# A nanobody against sirohydrochlorin cobaltochelatase

The surface covered by this nanobody, on sirohydrochlorin cobaltochelatase from Alcanivoracaceae, comprised a largely polar helix face, the edge of a nonpolar strand, and the end of a second helix with its adjoining loop. All structures and outcomes here were computed from predictions of the interface, not measured.

Target sequence: MSKALLIMAHGSRSETANDEFRVLVNTVAESGPGAGQEYVAVLPCFLELANPSLIEAIQQLEHQPVKTVQLYPLFFNKGKHVGRDIPAQVEDARQRFPDLSIELLEYFGNAHGLTSLILQHVGEQA

Starting nanobody: EVQLVESGGGLVKPGGSLRLSCAASGRTLIIFALAWFRQAPGKEREFVSAIRSSGKTHYADSVKGRFTISRDNAKNSLYLQMNSLRAEDTAVYYCAALLTYIKDYRKENFDYWGQGTLVTVSS

Here is the predicted structure of the unmutated complex.
């Protein structure tokens, strides 16, 4: 069963900031299958202010044998975006692409390991 | 937008060597997977080699051991060192860039293309 992972950021009017995010997404992709998952594509997308949108990122998969798309919001807080805007975009995507299984994953800020990562990273800067 | 310009093509005898360059402008290449493709007369464009932003490389079986792909992010350039050239290596060589991570190196997945540089391997 072929999967694609879409990692979403808010987006920025600064393309330098957007490119920094794109580098992160490529680094994640090239770090191997992670947790036993093998993705045929790992794509950046943006809620607003930058391309691609969620819909545009899914369209980039048209030549891939993808049945499942997982969307991972790289957001620190739930807020209005994670709680309302992103779920609304996912529902729109499900209507536009009825042959895909589109899964909304929990956002980055809800990761159980985040506290440890923060402490480790702070400690490394001694 | 990104512009890609190949150079270094030419005529070379079998067994010889040639180094192709691809200079990029408009955006830094560090965010791309980069590749060389080639197209011989009357044939479809085929994959030659790729290098990812991590530095991981891939080669078509027909060139493995003879060609070496490399990138220089400071110079915003991609290179292909071609050794032990054969007549079947004669083709127009194209530089290509892919902004996203797609596992397969099919020509349909690449976002940007150069105009090509001709390599002729002939006695």
């Amino acid at each position: 069963m072929s999967k694609a992972l879409l990692i979403m950021a808010h987006g920025s009017r600064s393309e330098t900031a957007n490119d920094e995010f794109r580098v992160l997404v490529n680094t994640v992709a090239e770090s191997g299958p992670g947790a036993g998952q093998e993705y045929v594509a790992v794509l950046p997308c943006f809620l607003e202010l930058a391309n691609p949108s969620l819909i545009e990122a899914i369209q980039q998969l048209e030549h891939q044998p993808v049945k499942t798309v997982q969307l991972y919001p790289l957001f620190f807080n739930k807020g209005k975006h994670v709680g309302r805007d992103i779920p609304a975009q996912v529902e729109d995507a499900r209507q536009r692409f009825p042959d895909l299984s589109i899964e909304l994953l929990e956002y980055f800020g809800n990761a159980h390991g985040l506290t440890s990562l923060i402490l480790q990273h702070v400690g490394e800067q001694a | 937008e990104v512009q890609l310009v190949e150079s270094g093509g030419g005529l070379v005898k079998p067994g010889g060597s040639l180094r192709l360059s691809c200079a990029a402008s408009g955006r830094t290449l560090i965010i791309f997977a980069l590749a060389w493709f080639r197209q011989a007369p009357g044939k479809e464009r085929e994959f030659v080699s790729a290098i990812r932003s991590s530095g991981k490389t891939h080669y078509a079986d027909s060139v493995k051991g003879r060609f070496t792909i490399s990138r220089d992010n400071a110079k915003n350039s991609l290179y292909l060192q071609m050794n032990s050239l054969r007549a079947e290596d004669t083709a127009v060589y194209y530089c290509a860039a892919l902004l996203t991570y797609i596992k397969d190196y099919r020509k349909e997945n690449f976002d940007y293309w150069g105009q090509g540089t001709l390599v002729t391997v002939s006695s």

Numbering runs sequentially along each chain rather than by an antibody scheme. Each step made one or two swaps in the binder, starting from the running best, and was compared with it.

## The strand edge and the helix beside it

The first step made Y101F/I102F in CDR3. Binder Tyr101 lay against target Ala29, Glu30, Ala41 and Val42, pairing backbones with the last, while binder Ile102 touched target Gln64. Predicted binding stayed put, and the pair was not kept. Binder Phe101 preserved those contacts and Phe102 added target Ala41 and Leu43, suggesting room for a larger nonpolar group.

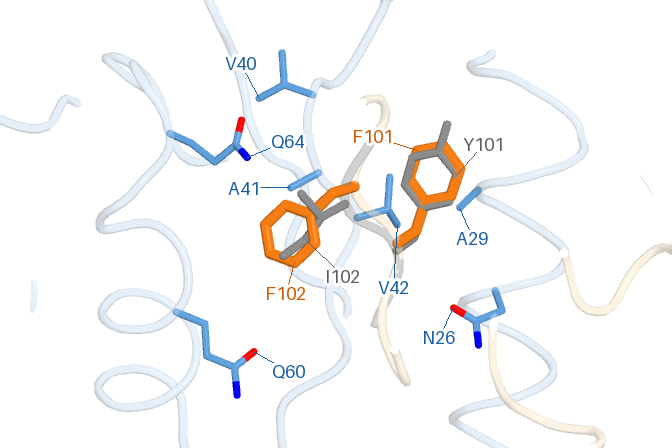
Y101F/I102F near target Ala29, Ala41, Val42 and Gln64, with old side chains gray, new ones orange and target residues blue. Throughout, dashed lines are the polar contacts of just the one model drawn; the text counts only contacts that most of the models share.

K103H replaced a CDR3 lysine that formed a salt bridge with target Glu38 and paired backbones with target Val40. The binder was now predicted to bind less readily, so lysine stayed. No reliable pose emerged; histidine, shorter and mostly neutral, probably substituted poorly for a long cation.

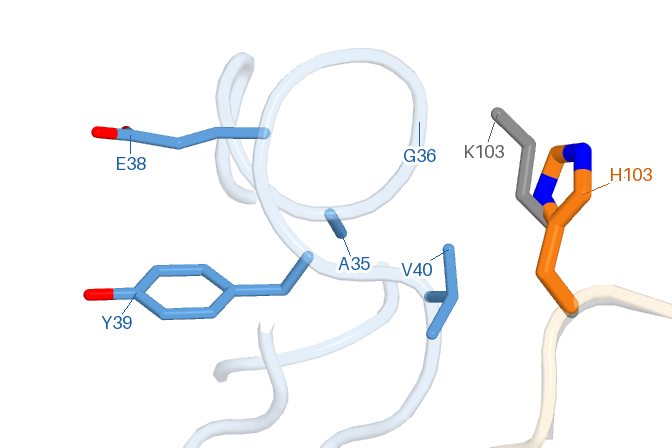
K103H beside target Glu38, Tyr39 and Val40.

S53R/T100V changed a CDR2 serine hydrogen-bonded to target Glu30 and a CDR3 threonine resting on target Leu43 and Pro44. Given these swaps, the model expected improved binding, and this became the running best. Binder Arg53 reached target Val23 and Asn26 and hydrogen-bonded to target Thr27. Binder Val100 kept threonine's contacts, with a methyl in place of the hydroxyl, plausibly suiting that nonpolar patch. Either swap could have been responsible.

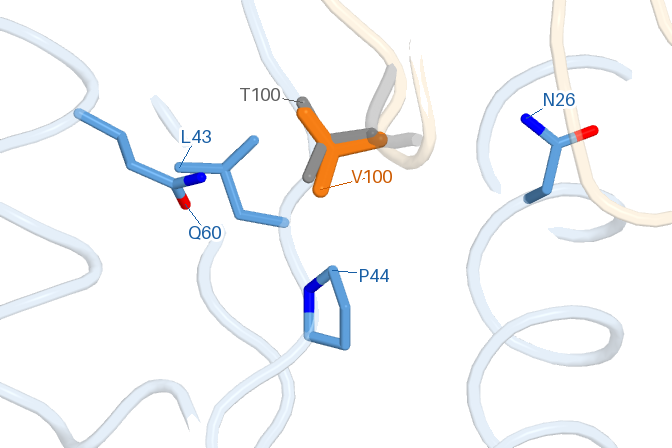
T100V beside target Leu43 and Pro44.

## Around target Glu30, His63 and Gln64

S54N/R106I altered binder Ser54, hydrogen-bonded to target Glu30 through backbone and side chain, and binder Arg106, bonded to the backbone of target His63. The pair left modelled binding essentially unchanged and was set aside. Binder Asn54 kept only the backbone bond, and Ile106 merely grazed the target. New bonds elsewhere, including a salt bridge from binder Arg53 to target Glu30, may have compensated.

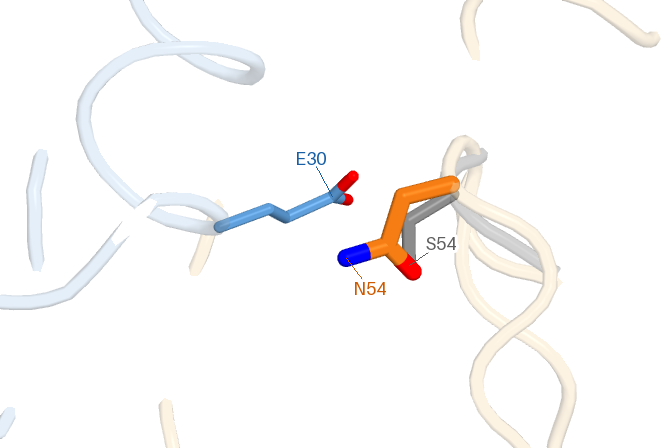
S54N next to target Glu30.

R52K exchanged the CDR2 arginine lying against target Glu30. Predicted binding went down sharply, and arginine was retained. The complex could not be modelled with confidence. Since lysine preserved the charge, arginine's reach or flat guanidinium group probably mattered.

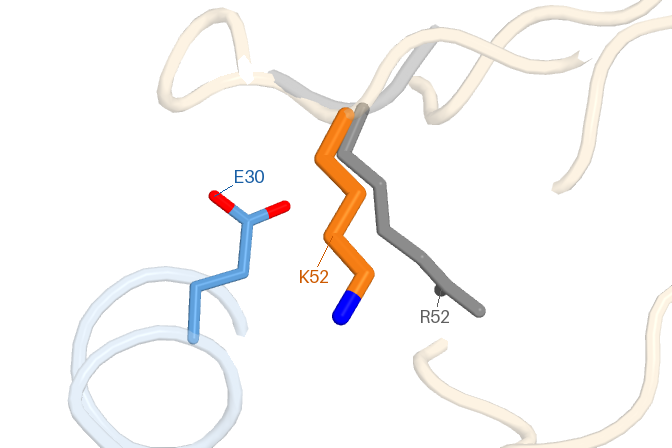
R52K next to target Glu30.

N109P replaced a CDR3 asparagine that only brushed target His63 and Gln64. The binder was now expected to bind far less readily, and the swap was dropped. There was no dependable pose to inspect, but proline restricts the backbone and removes its amide hydrogen, which may have distorted the loop.

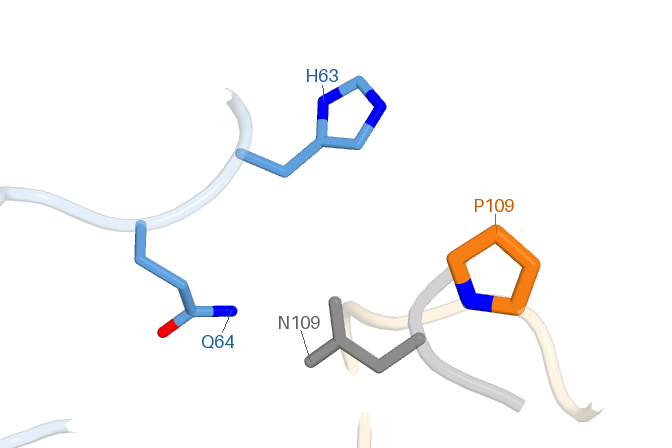
N109P near target His63 and Gln64.

S54N/H58Y changed the binder serine bonded to target Glu30 and a CDR2 histidine with no steady target contact. The model expected diminished binding, so neither was kept. Binder Asn54 traded a side-chain hydrogen bond for packing, Tyr58 found no steady partner, and binder Ile31 and Leu99 gained backbone bonds to target Asn26. These contacts did not readily explain the decline.

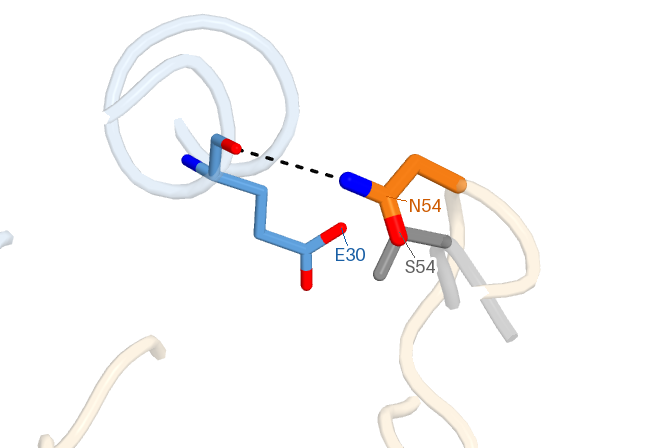
S54N alongside target Glu30.

## CDR2 and the middle of CDR3

R52Y/Y101N replaced the binder arginine on target Glu30 and the tyrosine spanning target Ala29, Glu30, Ala41 and Val42. Together they greatly weakened predicted binding and were discarded. The binder's placement was uncertain. Losing the arginine, the ring between helix and strand, or both could have been the cause.

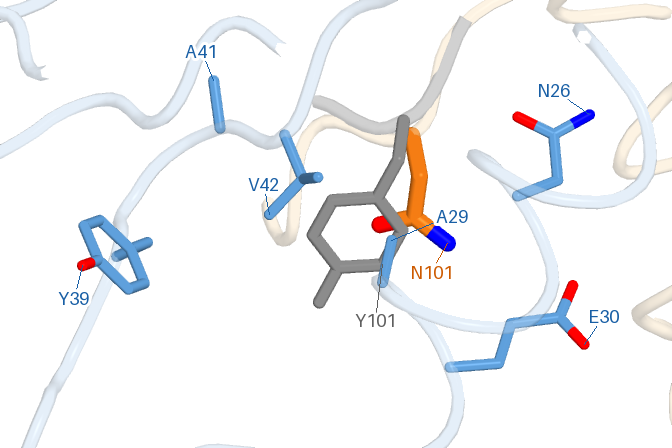
Y101N among target Ala29, Glu30, Ala41 and Val42.

I102Q put an amide where binder Ile102 had leaned on target Gln64. Computed binding fell steeply, and isoleucine stayed. No trustworthy pose resulted. Phenylalanine had been tolerated here in the first step, so the site, near target Ala41 and Leu43, seemed to prefer nonpolar side chains.

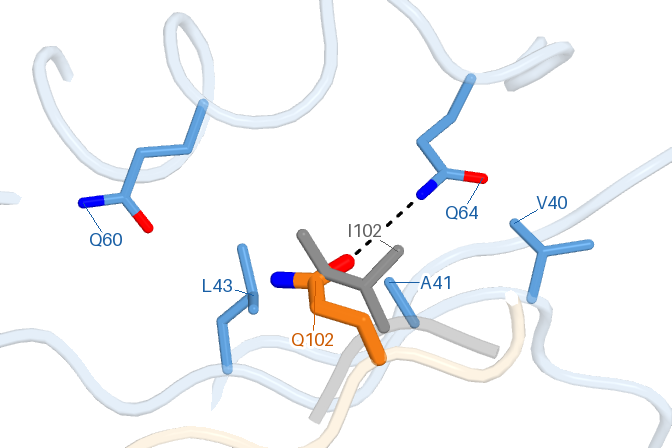
I102Q near target Ala41, Leu43 and Gln64.

R53Q shortened and neutralized the binder residue touching target Val23, Asn26 and Thr27. The binder was now predicted to bind more readily and became the running best. Its Gln53 lay against target Asn26 and hydrogen-bonded to it, while binder Ile31 reached target Asp19 and binder Lys56 bonded to the backbone of target Glu30. The smaller amide may have let the loops settle better on the helix.

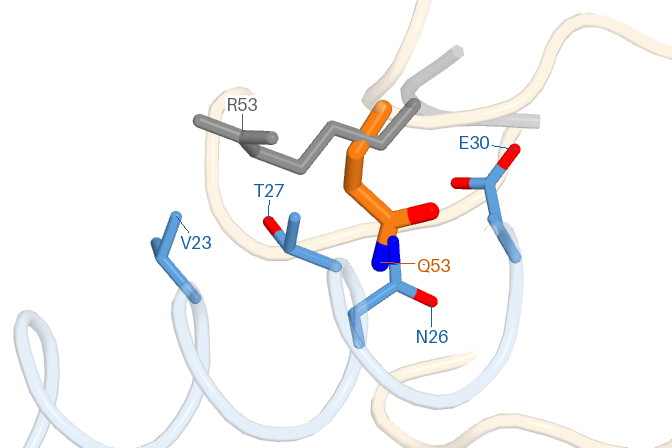
R53Q facing target Val23, Asn26, Thr27 and Glu30.

Y101R/R106Y exchanged the binder ring over target Ala29, Glu30, Ala41 and Val42, and an arginine by then only skimming target His63 and Gln64. The model expected greatly diminished binding, and the running best stood. No clear pose was found. Placing a charge in the ring's largely nonpolar seat was a plausible cause, though the swaps were not separated.

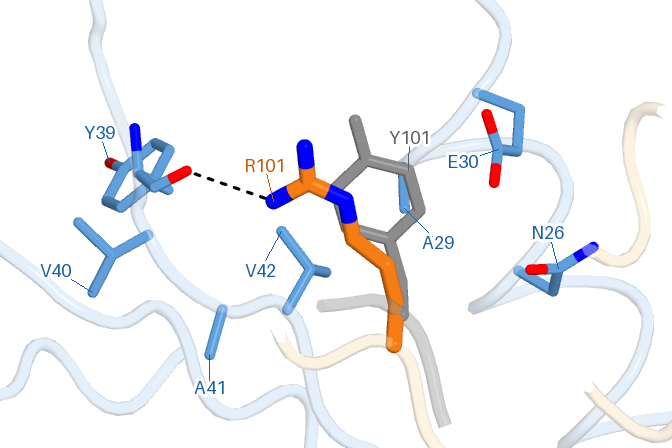
Y101R among target Ala29, Glu30, Ala41 and Val42.

## The helix face and the flanks of CDR3

L29S/K103R changed a CDR1 leucine with no steady contact and the binder lysine engaging target Glu38 and Val40. The pair strengthened predicted binding and was carried forward. Binder Arg103 kept lysine's contacts, and Ser29 just grazed target Val23. Binder Ile30 gained target Asp19 and a backbone bond to target Asn26, which binder Phe32 also reached, while binder Ile31 and Gln53 lost contacts. This suggested that CDR1 had reseated, although neither swap was tested alone.

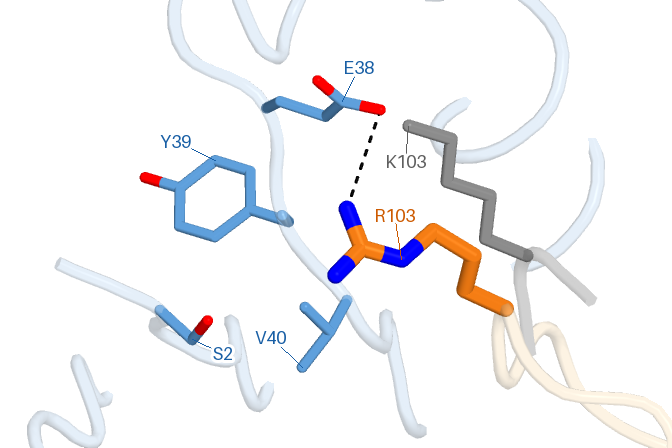
K103R beside target Glu38, Tyr39 and Val40.

I30Y/E108L replaced binder Ile30, which touched target Asp19, Arg22 and Asn26, and binder Glu108, then without a steady partner. Predicted binding went down, and both were dropped. Binder Tyr30 kept the same contacts and Leu108 scarcely reached target Gln64. Binder Tyr101 lost target Val40, and binder Ile102 lost target Leu43 and Gln64, so looser CDR3 packing was a likely cost.

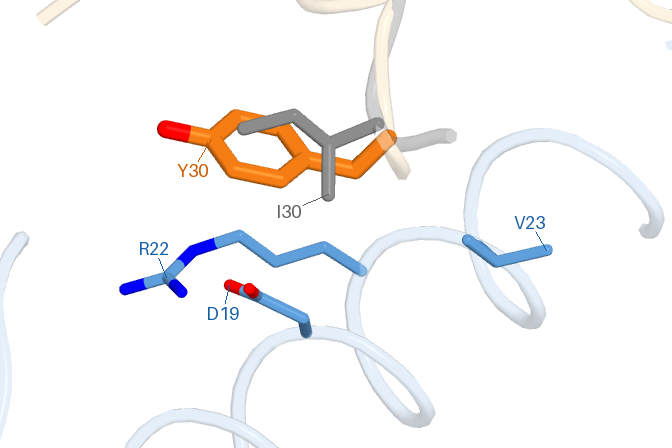
I30Y near target Asp19, Arg22 and Val23.

Q53S/S54N altered binder Gln53, now only brushing the helix, and binder Ser54, bonded to target Glu30. The binder was predicted to bind about as before, so the running best stood. Both new residues hydrogen-bonded to target Glu30, but binder Arg52 lost its packing and salt bridge there. CDR2 seemed to have traded one grip on the carboxylate for another.

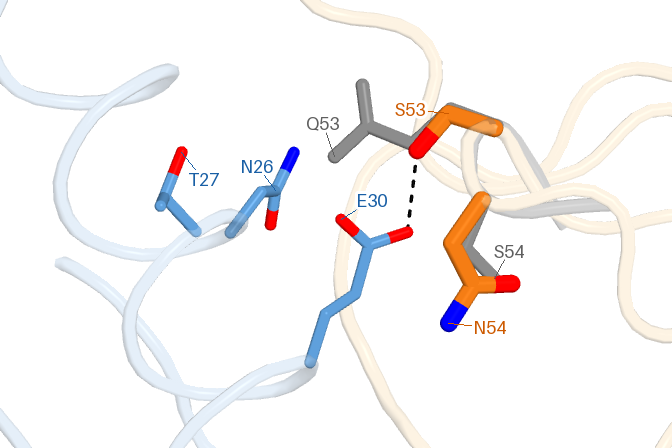
Q53S/S54N facing target Asn26, Thr27 and Glu30.

## The strand patch and CDR1

Y101F/R106I changed binder Tyr101, which sat between helix and strand and hydrogen-bonded to the backbone of target Tyr39, and binder Arg106, now resting on target His63. The model expected improved binding, making this the running best. Binder Phe101 lost that bond but kept its packing and backbone pairing, and Ile106 still touched target His63. Nonpolar groups apparently sufficed at both sites, but the contacts did not explain the gain, and each swap had earlier appeared in a neutral pair.

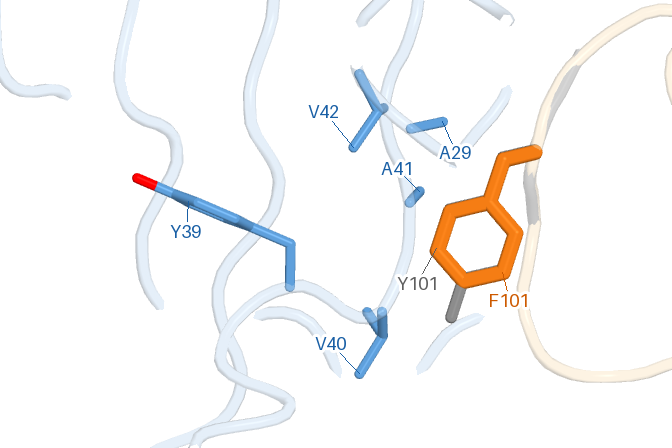
Y101F among target Ala29, Tyr39, Val40, Ala41 and Val42.

F32R/I102L replaced a CDR1 ring lying on target Asn26 and Glu30 and the binder isoleucine on target Leu43 and Gln64. The pair severely weakened modelled binding and was rejected. Binder Arg32 shifted from target Glu30 to Val23, and binder Leu102 from target Leu43 to Ala41. Binder Arg52 lost its salt bridge, and its CDR3 residues Val100 and Phe101 lost some packing. Either change of shape may have unsettled its neighbors.

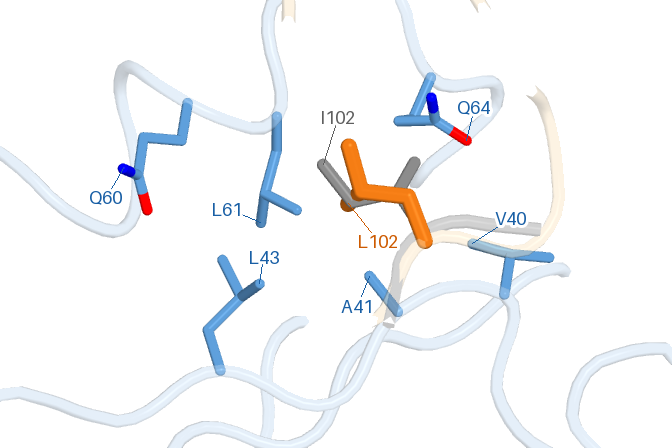
I102L near target Ala41, Leu43 and Gln64.

V100A/F101Y trimmed the binder valine on target Leu43 and Pro44 and restored the hydroxyl to the ring on target Ala29 and Val40 through Val42. Predicted binding held about level, and the pair was not adopted. Binder Ala100 kept only target Leu43, while binder Tyr101 matched phenylalanine's contacts. The ring and backbone pairing probably mattered more than these details.

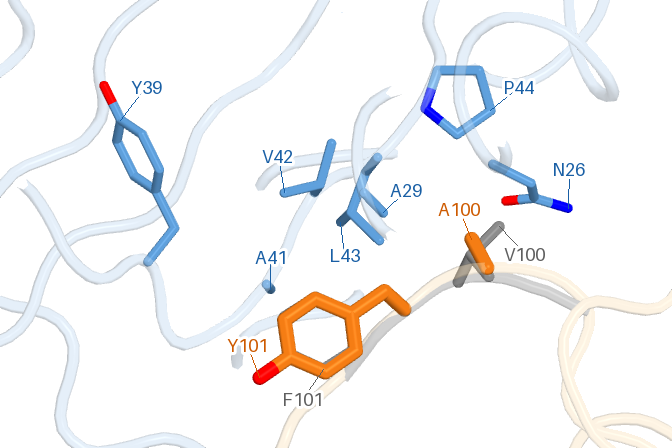
V100A/F101Y along target Ala29, Ala41, Val42, Leu43 and Pro44.

S29M enlarged the CDR1 serine that lightly touched target Val23. The binder was now expected to bind far less readily, so serine remained. Binder Met29 made no steady contact, and binder Ile30 and Phe32 lost the contacts gained with L29S/K103R, although other residues picked some up. Since leucine had also lacked that arrangement, a small or polar residue here probably helped shape the loop.

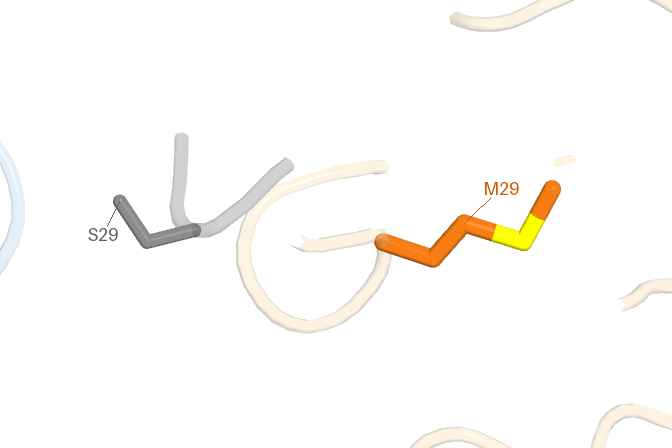
S29M, with the old binder laid onto the new pose and no target residue close enough to draw.

## The whole interface

The overall best carried L29S/S53Q/T100V/Y101F/K103R/R106I and was predicted to bind far better than the start, with a confidently modelled interface.

Final nanobody: EVQLVESGGGLVKPGGSLRLSCAASGRTSIIFALAWFRQAPGKEREFVSAIRQSGKTHYADSVKGRFTISRDNAKNSLYLQMNSLRAEDTAVYYCAALLVFIRDYIKENFDYWGQGTLVTVSS

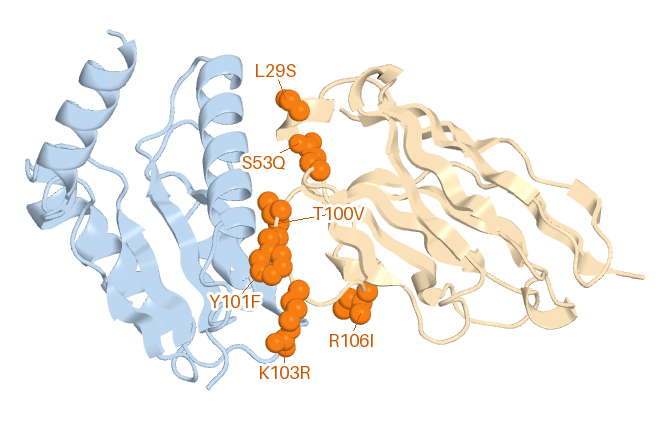
The final complex, with the target pale blue, the binder pale orange and side chains that differ from the start as orange spheres.

Along the strand, the predictions favored nonpolar CDR3 side chains over a backbone paired with target Val40 and Val42. In the binder, that meant a small residue such as valine at 100, an aromatic ring at 101 and isoleucine at 102, where phenylalanine was also tolerated. A long cation suited binder position 103, although its salt bridge to target Glu38 was absent from the final model, and isoleucine served at 106 against target His63.

On the helix, they favored binder Arg52 and Ser54 holding target Glu30, with glutamine preferred to arginine at binder position 53. Binder Arg27 paired with target Asp19, and binder Ile30 and Phe32 met target Asn26, apparently helped by serine at binder position 29.

The single swaps to avoid in the binder were methionine at 29, lysine at 52, glutamine at 102, histidine at 103 and proline at 109. Removing the ring at 32 or 101 also looked unfavorable, though that evidence came only from paired swaps.